The target is a DUF4442 domain-containing protein from an Actinomycetes bacterium.

Target sequence: MNSDTASQATDPASLTAAMRATAPMLETLGVEVLELGERVRIRMPNEERIRNHVGGPHAGAIFTLGETTAATLMMVRLGHLLDRAVPLAVSGEIRWSKLAQCAVIAEATMSVDPAELEREFLSGGRPEWSTDITFTREDDGAPCAAMSVVLTLVRPRADPPR

Starting minibinder sequence: LSEVVYRVSDKLRERLGDRLIAIYVYPIERESEDPDEWWYEIKLFVFNKNGVVVAKKFKVSSKDTDVDKVVDKIISEI

Predicted structure:
């Protein structure tokens, strides 16, 4: 592998497989990473096992897709810090605005430059930032939900319990 | 966390360089008769030698003081 290959976008198919290998919930949702980088896009098919009473993905599955997409964005932008930084959710909200009866695509973006978050953390701070997730229906591209998560990075305790 | 596991993660980051996508470290519960022994899981998302993203998990003890040996073993399994 050369540095040009490593600096290009991570292969979405291989990341999909890697994530599903370590997270059974993601297998259950059938998630497929479509795009990685400054934004992350993940597809969730409208499979019977997650379908609600009107033929579309359950509202809870849509929320879980959003959380997954935000976590994946954090992993690809800040993952090198996660041996020392514990990510914690401060708050989260979702609004479901339209019925989806098809696969749903979530797109996550961060409100701040990850480099600024890293610098603040390494200086001893506790950065706090927002990740916004939009959800669109695959069949017509229309928005169907919007989610926001506020995250922070903290340091683990120096002495583990026990 | 234990100094041992931080030294392991530091060396992994150094050895993997641009191949490293994410490194997570968290304590895990494991039975030990040694009251000073703590166990940790290291989870890596990393490019393997063929440029494919893989996820790997490794358990490390606070008593694994030969850090280079632990790191060599982990790298060899990627």
């Amino acid at each position: 592998m050369n540095s040009d290959t490593a600096s290009q976008a991570t292969d979405p198919a291989s990341l999909t497989a890697a994530m599903r290998a370590t997270a059974p919930m993601l297998e259950t949702l059938g998630v497929e990473v479509l795009e990685l980088g400054e934004r992350v896009r993940i597809r969730m098919p409208n499979e019977e096992r997650i379908r609600n009473h009107v033929g579309g993905p359950h509202a809870g599955a849509i929320f879980t897709l959003g959380e997954t997409t935000a976590a994946t964005l954090m992993m690809v932008r800040l993952g090198h810090l996660l041996d020392r930084a514990v990510p914690l959710a401060v708050s989260g909200e979702i609004r479901w605005s339209k019925l989806a009866q098809c696969a749903v695509i979530a797109e996550a973006t961060m409100s701040v430059d990850p480099a600024e978050l890293e610098r603040e953390f390494l200086s001893g701070g506790r950065p706090e930032w927002s990740t916004d997730i939009t959800f669109t229906r695959e069949d017509d591209g229309a928005p169907c939900a919007a989610m926001s998560v506020v995250l922070t990075l903290v340091r683990p305790r120096a002495d583990p319990p026990r | 966390l234990s100094e041992v596991v931080y030294r392991v993660s530091d060396k992994l980051r150094e050895r993997l360089g641009d191949r490293l996508i994410a490194i997570y470290v968290y304590p895990i519960e494991r039975e030990s008769e040694d009251p000073d022994e703590w166990w940790y899981e290291i989870k890596l998302f990393v490019f393997n030698k063929n440029g494919v993203v893989v996820a790997k998990k490794f358990k490390v003890s606070s008593k694994d003081t030969d850090v280079d040996k632990v790191v060599d073993k982990i790298i060899s399994e990627i």

All structures and binding outcomes described here were predicted computationally, not measured.

The first mutant changed binder glutamate 29 to asparagine and was predicted to bind more weakly than the starting design, which served as the template. Neither side chain made lasting contact with the target from this loop. Elsewhere, a backbone hydrogen bond between binder Leu1 and target Arg157 disappeared, but the contacts offered no direct explanation for the result.

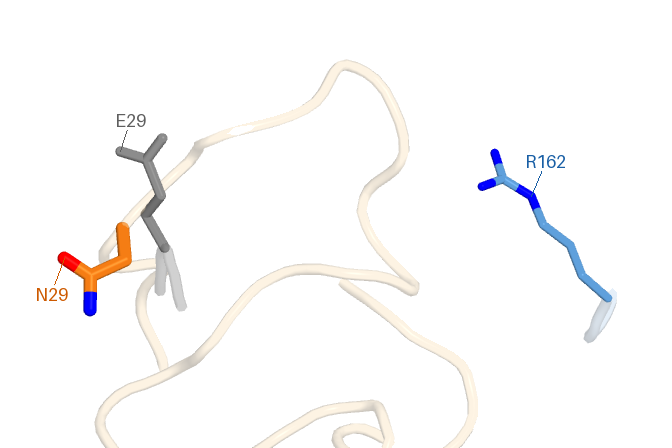
Glutamate 29 to asparagine near target Arg162, with the old side chain in gray, the new one in orange and the target in blue. Here and below, any dashes link polar atoms that lie close in one sampled model; the discussion ignores those that don't recur across predictions.

Changing tyrosine 24 to asparagine, in the binder's first strand, was predicted to destabilize the complex severely. Both residues touched target Leu82, but a small polar amide is probably a poor replacement for an aromatic ring against a leucine. Binder Leu1 also lost its contacts with target Pro156 and Arg157, while binder Pro35 gained a backbone hydrogen bond to target Arg162.

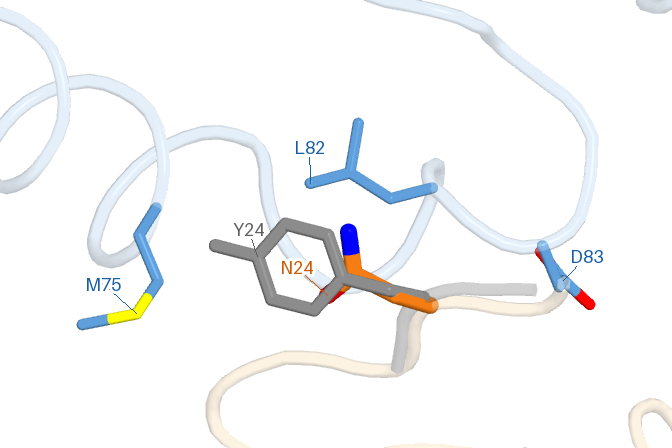
Tyrosine 24 to asparagine, with target Met75, Leu82 and Asp83.

Valine 52 to methionine, in the third strand, was predicted to be neutral. The valine only grazed target Ser14, whereas the longer methionine rested against it, and binder Phe47 picked up a contact with target Gln8. A small polar serine offers little hydrophobic surface to bury, which may be why the added reach earned nothing. The template kept Val52.

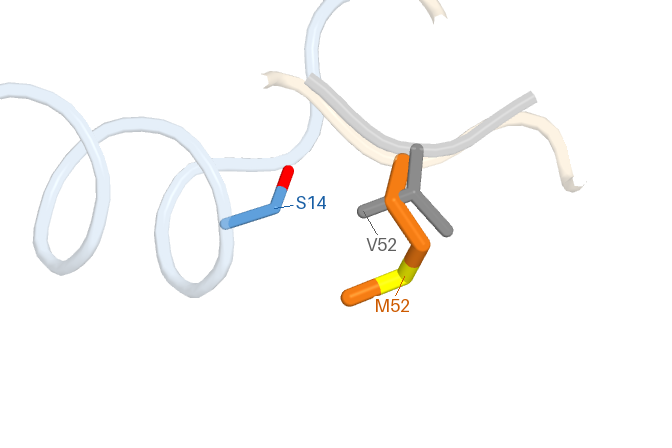
Valine 52 to methionine beside target Ser14.

Farther along that strand, lysine 57 to arginine was predicted to be tolerated, with no real change in binding. The substitution preserved the positive charge, and both side chains only brushed target Thr22, so there was no new interaction to justify replacing the lysine.

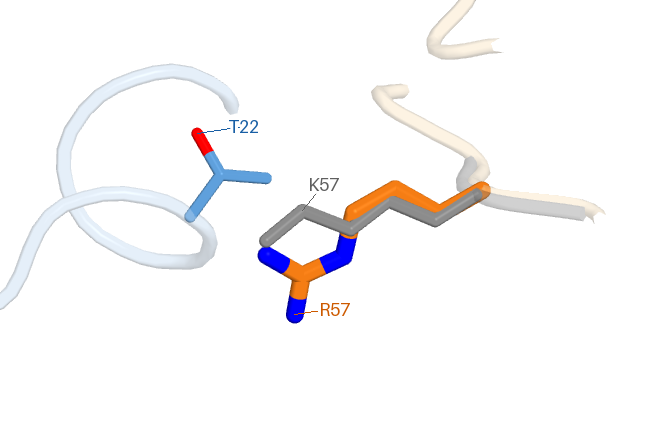
Lysine 57 to arginine beside target Thr22.

The mutant with valine 53 changed to alanine was predicted to bind more tightly, and it became the template. Like the valine, this third-strand alanine lay against Ser14 and Leu15 on a target helix and hydrogen bonded to Ser14 through its backbone. Since a methyl group kept the same contacts, the branched valine may have been bulkier than the site needed. The backbone bond from binder Leu1 to target Arg157 vanished here too, suggesting that it was dispensable.

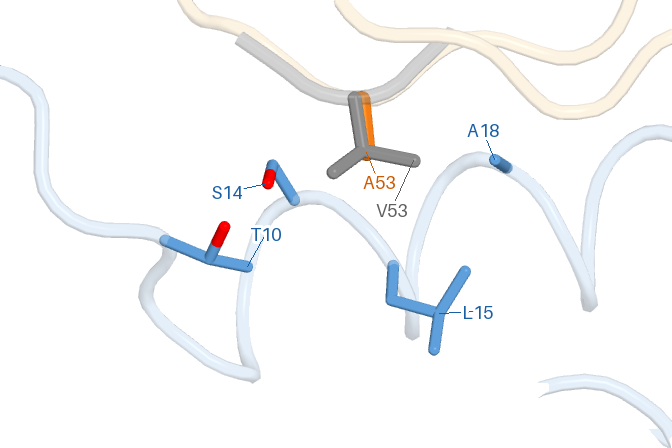
Valine 53 to alanine, with target Thr10, Ser14, Leu15 and Ala18.

Phenylalanine 45 to leucine, in the second strand, was predicted to be deleterious. The ring had spanned target Ala18, Met19 and Met75, and leucine no longer reached Met19. Binder Ala53 also lost its hydrogen bond to target Ser14 and its contact with Leu15, and binder Leu1 left target Pro156. Binder Ile23 gained a backbone bond with target Leu82, but the smaller side chain apparently underfilled this hydrophobic patch.

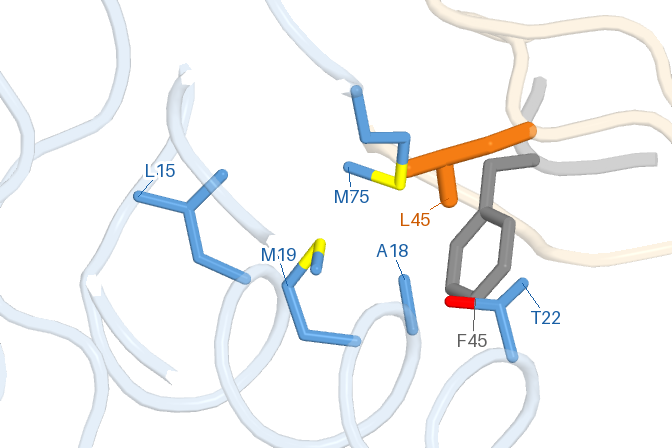
Phenylalanine 45 to leucine, with target Leu15, Ala18, Met19, Thr22 and Met75.

In the binder's first helix, tyrosine 6 to phenylalanine was predicted to weaken binding. Both rings lay against target Arg84, a common pairing of aromatic and arginine side chains, and the mutant even added a backbone hydrogen bond to that residue. The only chemical difference was the missing hydroxyl, so that group may have mattered, although no lost contact showed how.

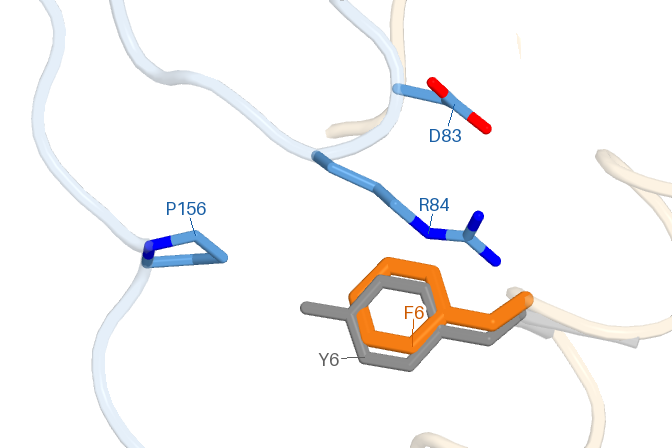
Tyrosine 6 to phenylalanine, with target Asp83, Arg84 and Pro156.

Alanine 55 to valine was predicted to leave the stability of the complex about the same. From the third strand, the alanine touched target Ala18, and the valine extended to Thr22 as well, one helical turn along. There seemed to be room for the extra methyl groups but little reward for them, and the template retained Ala55.

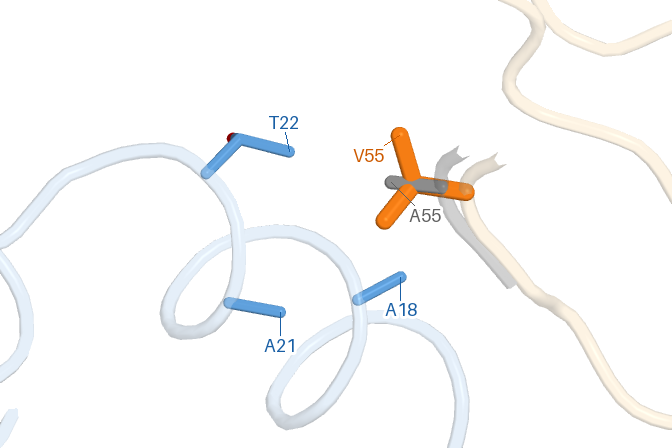
Alanine 55 to valine, with target Ala18, Ala21 and Thr22.

Replacing phenylalanine 47 with glutamate, in the second strand, was also predicted to be neutral. The ring had rested on Thr10 in a loop near the target's N-terminus, while the glutamate touched neighboring Ala9 instead. That such different side chains performed alike suggested that the ring contributed little here. The substitution was not carried forward.

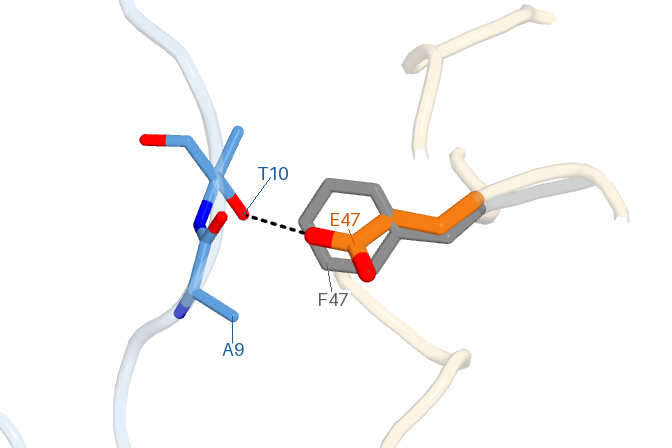
Phenylalanine 47 to glutamate, with target Ala9 and Thr10.

Alanine 53 to leucine was predicted to destabilize the complex. Leucine still touched target Leu15, but both the contact with Ser14 and the backbone hydrogen bond to it were gone. With alanine also favored over valine, the likely reading was that this strand needed to approach the target helix closely, and that a larger side chain held it away.

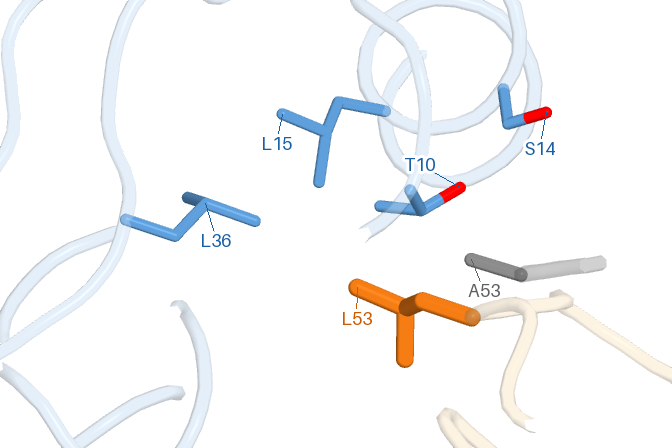
Alanine 53 to leucine, with target Thr10, Ser14, Leu15 and Leu36.

For tyrosine 6 to tryptophan, the prediction was damaging. The indole sat against target Arg84, as the tyrosine had, so the contacts did not explain the difference. Because phenylalanine had also fallen short, aromatic character alone seemed insufficient, and the particular combination of tyrosine's size and hydroxyl may have suited the site.

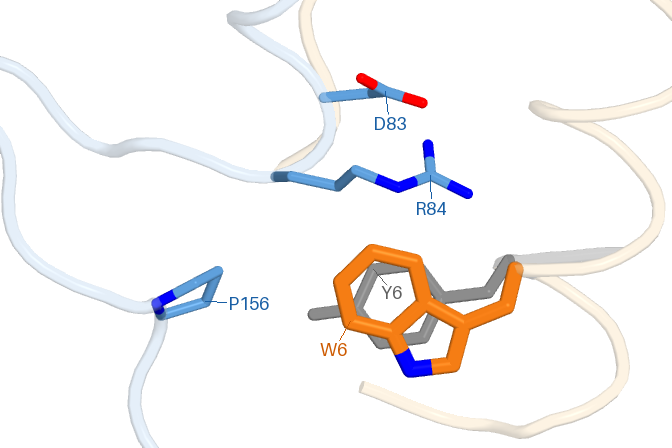
Tyrosine 6 to tryptophan, with target Asp83, Arg84 and Pro156.

Arginine 13 to asparagine, in the first helix, was predicted to be tolerated without improving binding. The arginine had hydrogen bonded to the backbone of target His80 and formed a salt bridge with Asp83, but it also sat close to the positive Arg84. Asparagine kept the His80 bond and gave up both the attraction and the repulsion, which may have roughly cancelled. Arg13 remained in the template.

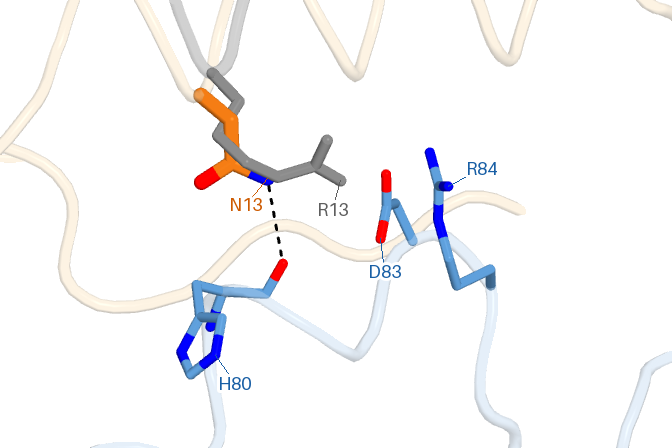
Arginine 13 to asparagine, with target His80, Asp83 and Arg84.

The isoleucine 23 to leucine mutant was predicted to bind far more weakly. This first-strand residue kept its backbone hydrogen bonds with target Gly79 and Asp83 and still lay against Asp83, but it lost contact with His80. The two side chains are isomers, so shape was the probable cause. Isoleucine branches next to the backbone, which generally suits a strand and may also have placed it well against the histidine.

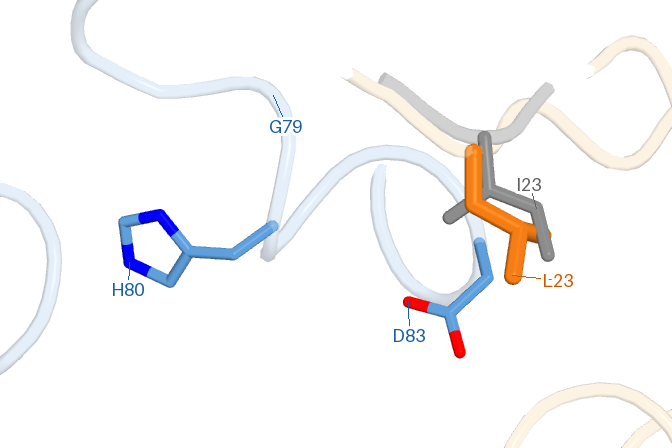
Isoleucine 23 to leucine, with target Gly79, His80 and Asp83.

Phenylalanine 47 to asparagine was predicted to be beneficial, and this mutant, which also carried Ala53, became the template. Where the ring had merely leaned on target Thr10, the amide formed a hydrogen bond with it, and binder Leu20 gained a contact with target His80. A short polar group seemed a better match for this loop than either the ring or the longer, charged glutamate, which had made no such bond.

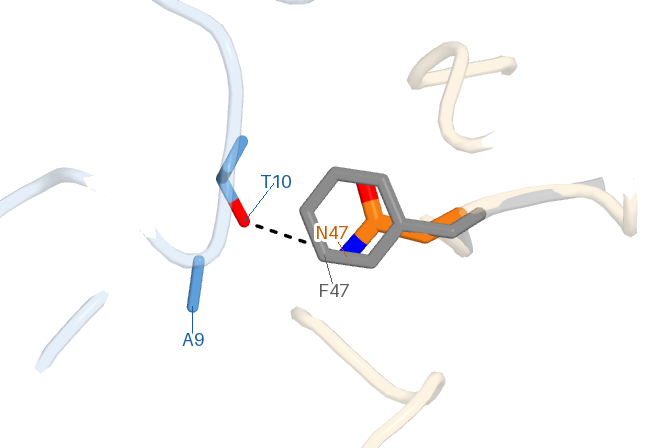
Phenylalanine 47 to asparagine, with target Ala9 and Thr10.

Taking asparagine 47 to aspartate was then predicted to be deleterious. The hydrogen bond to target Thr10 survived, and binder Gly51 added a backbone bond with target Asp11. Bonding to Thr10 was therefore not sufficient by itself. Aspartate has nearly the same shape as asparagine, so the cost may have come from its negative charge, perhaps through partial burial or the proximity of Asp11, or from losing the amide's hydrogen bond donor.

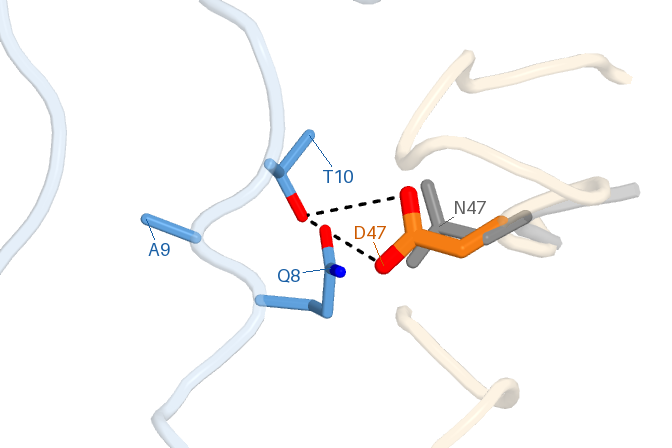
Asparagine 47 to aspartate, with target Gln8, Ala9 and Thr10.

Alanine 55 to valine, repeated on the template containing Asn47, was again predicted to be neutral. Here the alanine only skimmed target Ala18 and Thr22. Valine settled against both, and binder Lys57 also came into contact with Thr22. As before, closer contact with this part of the helix brought no predicted advantage, so alanine stayed.

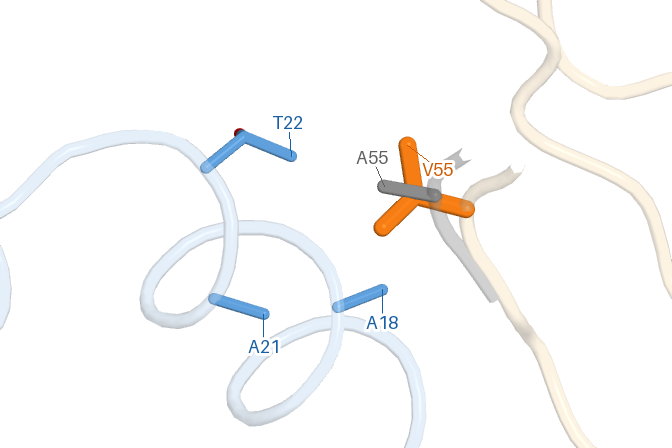
Alanine 55 to valine on the Asn47 template, with target Ala18, Ala21 and Thr22.

Arginine 13 to lysine was predicted to stabilize the complex and was adopted into the template. Lysine preserved the hydrogen bond to the backbone of target His80 and the salt bridge with Asp83, and it remained near Arg84. Elsewhere, binder Tyr40 gained a contact with target Asp159. The local contacts did not distinguish the two residues, but the smaller charged group may have fitted more easily beside Arg84 while keeping the attraction that asparagine had surrendered.

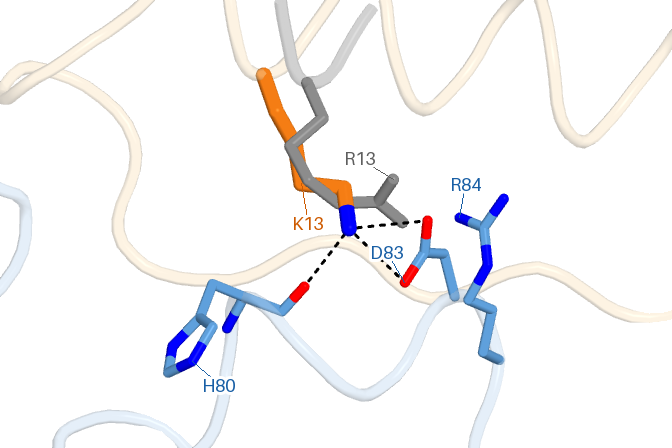
Arginine 13 to lysine, with target His80, Asp83 and Arg84.

Valine 8 to isoleucine, in the first helix, was predicted to make little difference to binding. Neither residue consistently touched the target, so the added carbon had no obvious interface role. Binder Tyr40 lost its contact with target Asp159 without an evident penalty, which cast doubt on that contact as the source of the lysine's benefit. The template kept Val8.

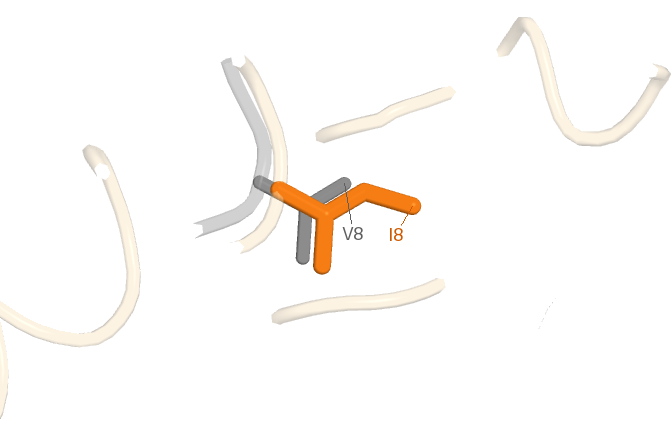
Close-up of valine 8 to isoleucine, with no target residue near enough to be drawn.

The best design overall combined valine 53 to alanine, phenylalanine 47 to asparagine and arginine 13 to lysine. It was predicted to bind much more tightly than the starting design, and its interface was modelled with confidence.

Final sequence: LSEVVYRVSDKLKERLGDRLIAIYVYPIERESEDPDEWWYEIKLFVNNKNGVAVAKKFKVSSKDTDVDKVVDKIISEI

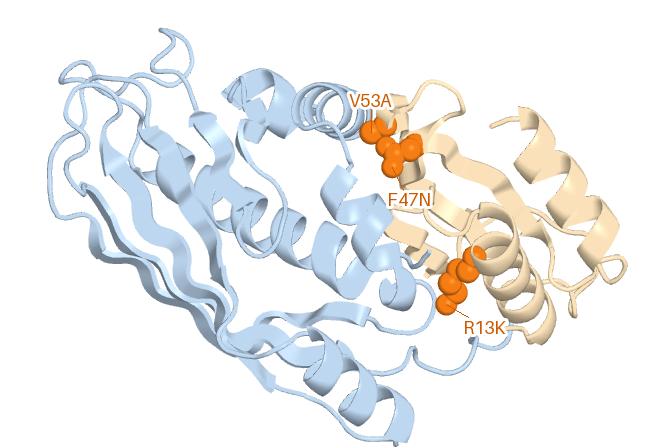
The whole final complex, with the target in pale blue, the binder in pale orange and the side chains that differ from the start as orange spheres.

Taken together, the predictions favored a binder that fitted closely against the target stretch from Gly79 to Arg84. Binder Ile23 supplied backbone hydrogen bonds and a beta-branched side chain against His80, while Tyr24 covered Leu82, and substitutions at these positions were the most damaging in the models. Tyrosine was the preferred ring at binder position 6, against target Arg84, and lysine was preferred at position 13, beside Asp83. Binder Ser9 and Asp10 added a hydrogen bond to Asp83 and a salt bridge with Arg84, respectively, though neither was varied. The contacts of binder Trp38 with the target's C-terminal tail also went untested.

Toward the target's N-terminus, the predictions favored a large hydrophobic ring at binder position 45 for Ala18, Met19 and Met75, a very small residue at 53 against Ser14 and Leu15, and a neutral amide at 47 for Thr10. Larger side chains at 52, 55 and 57 offered no predicted gain. The changes to avoid, by these predictions, were shrinking the aromatic residues at 24 and 45, altering the branching at 23, swapping the ring at 6, adding bulk at 53, and replacing the amide at 47 with a negative charge.